Changes to an antibody Fv designed against an Rrf2 family transcriptional regulator

The target was an Rrf2 family transcriptional regulator from unclassified Spirochaetota.

Target sequence: MSELVQISEAALLALHSMVMIAQSHGGWVSVREIAEKTSSSENHLAKVMQRLTRAGHVRSVRGPKGGFMLAADPDKISLLDIYEAIEGKVTHTSCPFKRDKCLFNFCIFYGLIGKTTDDLVRHLSSTTLKMMAEK

Starting Fv, numbered sequentially along each chain: VH: QVQLQQSGAELVRPGTSVKVSCKASGYIFSKQPVQWIKQRPGQGLEWIGVISYDGLLIDYNANFKGKATLTADKSSSIVYMQLSSLTSDDSAVYFCARYNEKSPTGLAYWGQGTTLTVSS VL: DVVMTQTPLSLPVSLGDQASISCSSSQSLTSNNGNTFLHWYLQKPGQSPKLLIYKGSNRESGVPDRFSGSGSGTYFTLKISRVEAEDLGVYFCSQDIQAPYTFGGGTKLEIK

All structures and binding outcomes described here were predicted by computation, and none was measured.

Mutant 1 combined VH K31A and VL N35L. The lysine had packed against target S24 and G27, shared a backbone hydrogen bond with W28 and formed a salt bridge with E33, while the asparagine had hydrogen-bonded to the target's G56 backbone. The mutant was predicted to bind more weakly than the starting design, which remained the current lead. No reliable pose emerged, but neither replacement side chain could have made polar bonds, a plausible cost.

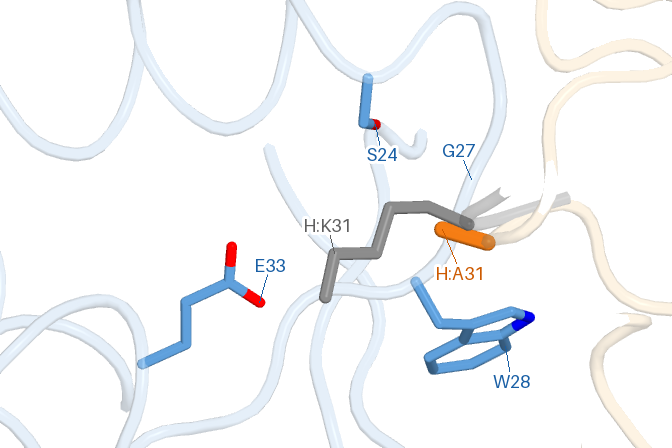
VH K31A near target S24, G27, W28 and E33, with the old side chain gray, the new one orange and target residues blue. These views use one predicted model apiece and draw its polar contacts as dashes; some don't hold up in repeat predictions, and the text doesn't count them.

Mutant 2 carried VH S103G, in CDR-H3 at a serine that grazed target D73, and VL A99G, at a CDR-L3 position without steady contact. Predicted binding was far weaker, and the pose was uncertain. So little contact could not explain this, although the glycines may have loosened both loops.

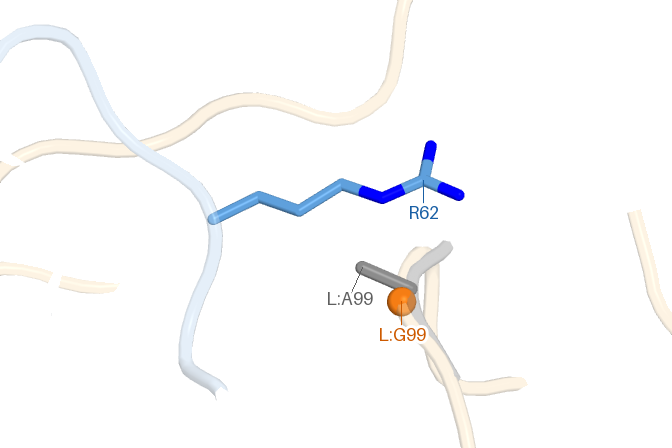
VL A99G near target R62, overlaid on the earlier pose.

Mutant 3 brought together VH L57R, I58Y and E101S with VL D96Y. VH L57 had rested on target W28, VH I58 had brushed R62, and VH E101 had shared a backbone hydrogen bond with G26. VL D96 had engaged target R59 through packing, a backbone hydrogen bond and a salt bridge. This mutant was predicted to bind far more weakly and could not be placed reliably. Removing the charge opposite R59 was one possible cause among several.

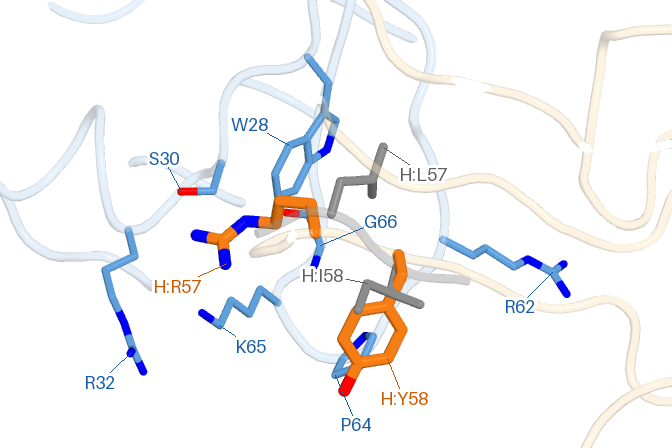
VH L57R and I58Y overlaid on the earlier pose, with target W28, S30, R32, R62 and P64 to G66.

In mutant 4, VH E101G altered the residue bonded to target G26, and VL Y101L replaced a tyrosine lightly touching target V61. Much weaker binding was predicted, with no dependable pose. Glycine could still have made the backbone bond, so added flexibility or the missing aromatic ring seemed likelier explanations.

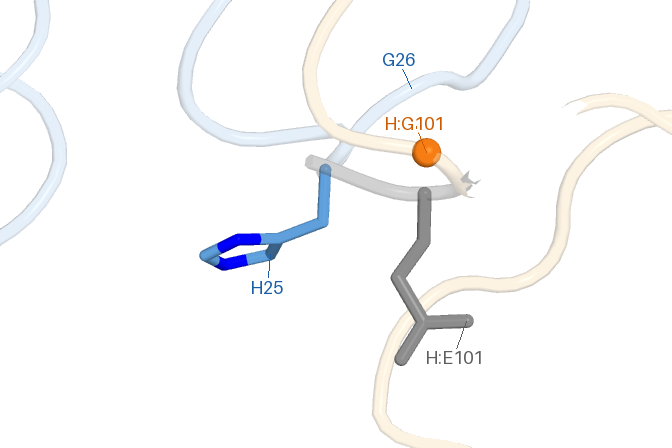
VH E101G beside target H25 and G26, overlaid on the earlier pose.

Mutant 5 paired VH F29I, at a CDR-H1 ring packed on target H25, with VH L56F, at a CDR-H2 position lacking steady contact. It was predicted to bind far more weakly, and its placement was unresolved. Isoleucine may have fitted the histidine poorly, or the new phenylalanine may have crowded its loop.

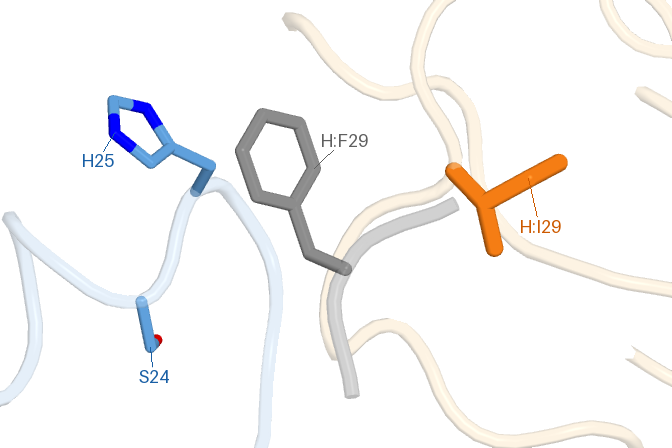
VH F29I near target S24 and H25, overlaid on the earlier pose.

Mutant 6 contained VH L56I, L57F and K102Y with VL N35K. VH L56 had lacked a steady partner, VH L57 had packed on target W28, VH K102 had grazed P74, and VL N35 had bonded to G56. Predicted binding was about unchanged, so the starting design stayed the current lead. VH F57 spread across target W28, S30, V61 and K65 to G67, and VL K35 packed on G56 and A72, while VH I56 and Y102 made only glancing contacts. However, VH F29 and K31 lost their packing on target S24, H25 and G27, which may have offset the gains.

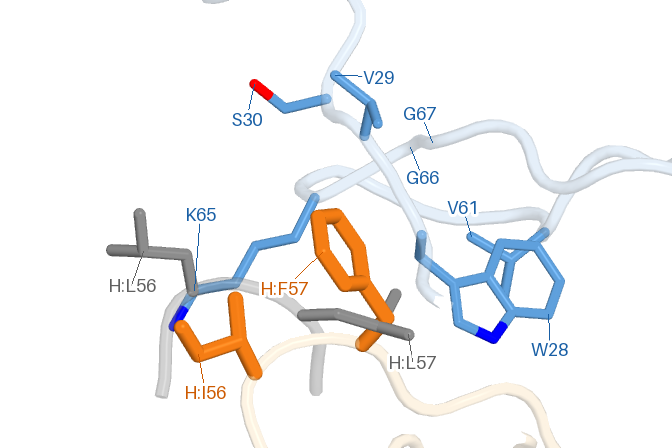
VH L57F and L56I with target W28 to S30, V61 and K65 to G67.

Mutant 7 combined VH K31H, at the lysine paired with target E33, and VL F37E, at a ring packed on target A71. The prediction was for far weaker binding, without a trustworthy pose. A shorter, mostly neutral histidine would probably have lost the salt bridge, and glutamate would have put a charge against a nonpolar surface.

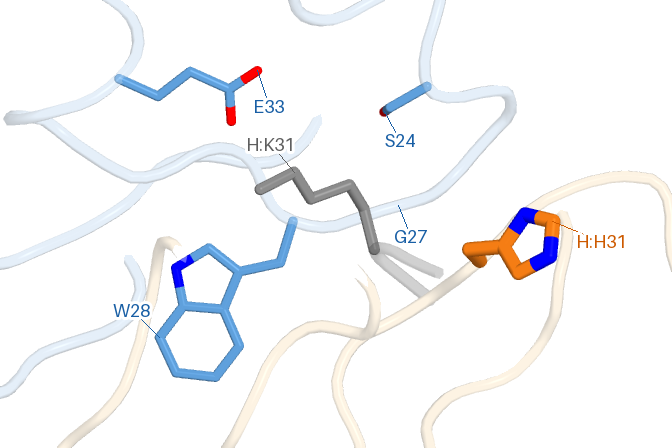
VH K31H near target S24, G27, W28 and E33.

Mutant 8 introduced VH L56E, where leucine had no steady contact, and VH E101P, where the backbone had bonded to target G26. It was predicted to bind more tightly and became the current lead. VH E56 just reached target K65, and VH P101 lay lightly against H25 and G26 without the hydrogen bond. Proline may have stiffened CDR-H3, consistent with the weaker predictions for mutants bearing serine or glycine there. The glutamate's attraction to K65 could also have helped.

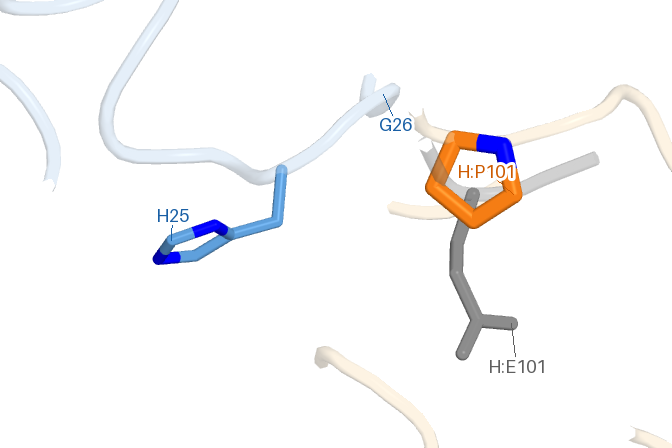
VH E101P beside target H25 and G26.

Mutant 9 added VH K102D and VL N35S, N58D and E60Y. The lysine had skimmed target D73 and P74, VL N35 had bonded to G56, and the two CDR-L2 residues had no steady partners. With tighter binding predicted, this became the current lead. VH D102 formed a salt bridge with target K130, and VL D58 approached K76. VL S35 only brushed target A55 and G56, and VL Y60 made no lasting contact. Elsewhere, VL Y54 gained a hydrogen bond to target D73, while VH P101 and P104 packed on H25 and A72, respectively. Placing acids near target lysines probably helped, though no change was tested alone.

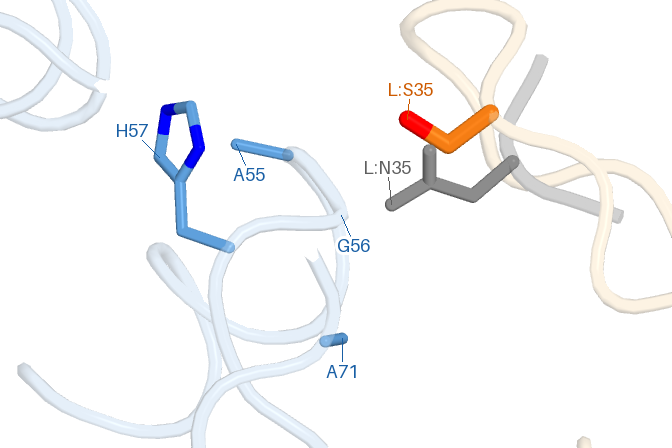
VL N35S with target A55, G56, H57 and A71.

Mutant 10 made the changes VH G106A, at a position without steady contact, and VL N32G, at a CDR-L1 residue that packed on target R54 and bonded to its backbone. It was predicted to bind more tightly and took over as the current lead. VH A106 still had no steady partner, VL G32 only grazed target R54, and VH P104 lost a backbone hydrogen bond to R59. The contacts did not explain the gain, which may have reflected loop shape.

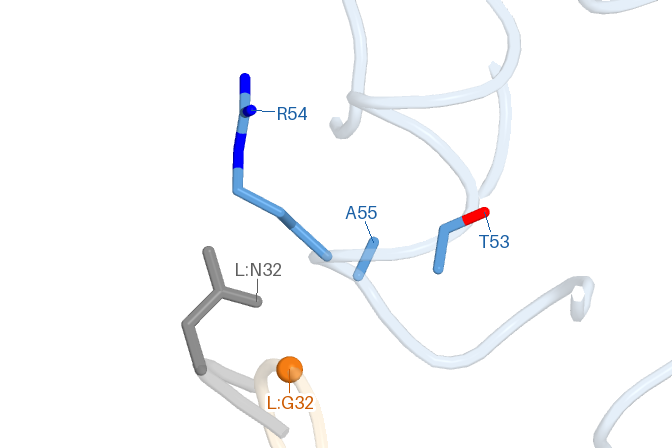
VL N32G near target T53, R54 and A55.

Mutant 11 carried VL K55Y, at a lysine hydrogen-bonded to the target's A71 backbone, and VL Y101V, at the tyrosine grazing V61. Binding was predicted to be far weaker. VL Y55 kept the bond, but VL V101 had no steady contact. Despite some new contacts with target R59 and V61, the salt bridges from VH D59 to R62 and VH D102 to K130 disappeared, as did VH P101 packing on H25. These losses suggested that VH had shifted against the target.

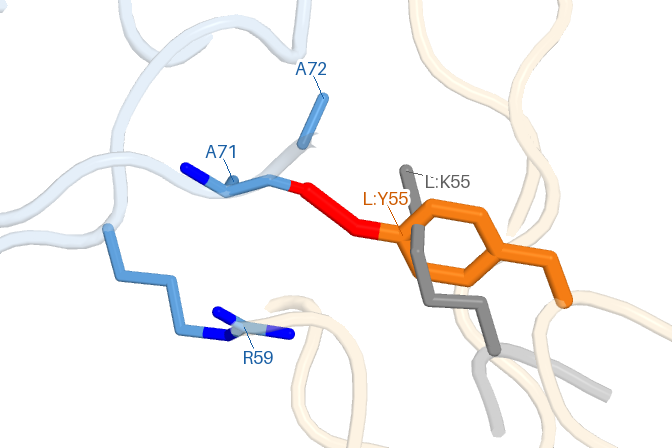
VL K55Y with target R59, A71 and A72.

Mutant 12 combined VH Y53L with the reversions VH E56L, P101E and D102K. The tyrosine had no steady contact, whereas the other three had engaged target W28, H25 and K130, respectively. The mutant was predicted to bind much more weakly. VH L53 found no partner, and the restored residues only brushed the target. The salt bridges to target K130 and R62 were lost, along with the VL Y54 bond to D73. This supported the value of the earlier changes, although VH Y53L could have contributed.

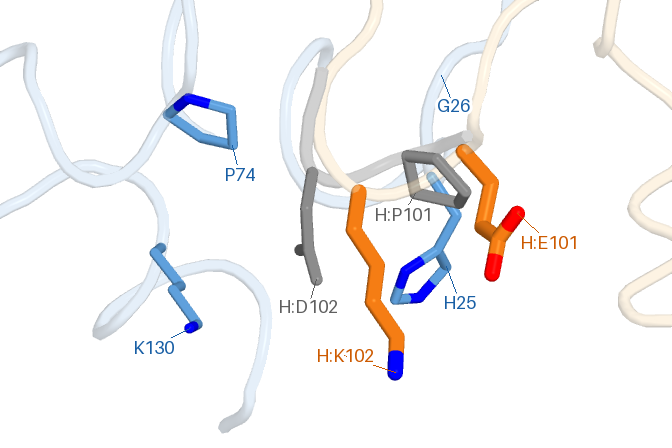
VH P101E and D102K with target H25, G26, P74 and K130.

Mutant 13 tested VH A108S and VL S31I, both at positions without steady contact. It was predicted to bind about as tightly as the current lead, which was retained. VH S108 stayed clear of the target and VL I31 just touched target T53, probably too little to matter.

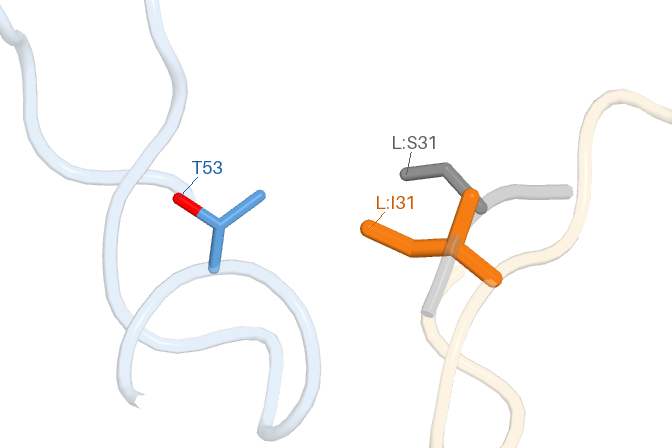
VL S31I beside target T53.

Mutant 14 paired VH I28V, at a residue without steady contact, with VL Y101L, at the tyrosine near target V61. Weaker binding was predicted. Neither new residue made lasting contact, and the same VH contacts with target R62, K130 and H25 vanished as in mutant 11. Both mutants lacked VL Y101, suggesting that its ring helped position VH.

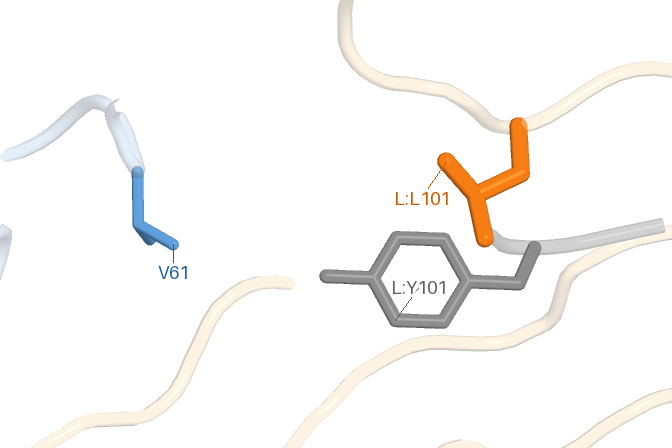
VL Y101L near target V61.

Mutant 10 was the best design overall and was predicted to bind far more tightly than the starting Fv, with a confidently modelled interface. It carried VH L56E, E101P, K102D and G106A, and VL N32G, N35S, N58D and E60Y.

Final Fv: VH: QVQLQQSGAELVRPGTSVKVSCKASGYIFSKQPVQWIKQRPGQGLEWIGVISYDGELIDYNANFKGKATLTADKSSSIVYMQLSSLTSDDSAVYFCARYNPDSPTALAYWGQGTTLTVSS VL: DVVMTQTPLSLPVSLGDQASISCSSSQSLTSGNGSTFLHWYLQKPGQSPKLLIYKGSDRYSGVPDRFSGSGSGTYFTLKISRVEAEDLGVYFCSQDIQAPYTFGGGTKLEIK

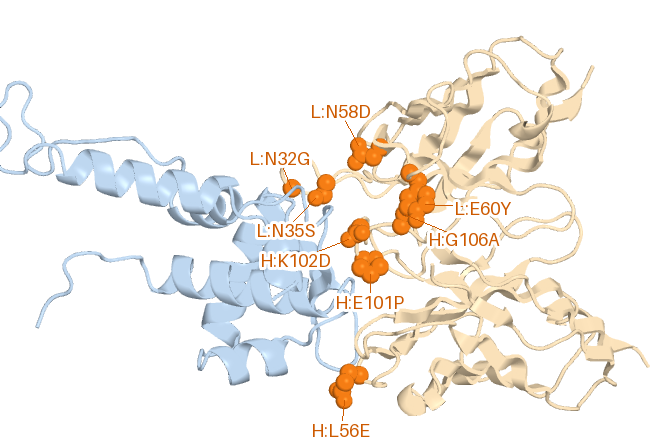
The final complex, with the target pale blue, the Fv pale orange and side chains differing from the start as orange spheres.

Overall, the predictions favored complementary charges: VH K31 opposite target E33, and aspartates at VH 59, VH 102 and VL 96 opposite target R62, K130 and R59. They favored packing by VH F29 and P101 on target H25, VH E56 and L57 on W28, VH Y99 on M69, VH P104 on L70 and P74, and VL F37 on R59 and A71. Hydrogen bonds from VH Q32 and VL N33, S35 and K55 reached the target backbone, while VH Y99 and VL Y54 bonded to R59 and D73. The predictions disfavored removing the paired charges, replacing the rings at VH F29, VL F37 or VL Y101, and adding glycine to either CDR3, although each of these was tested only alongside other changes.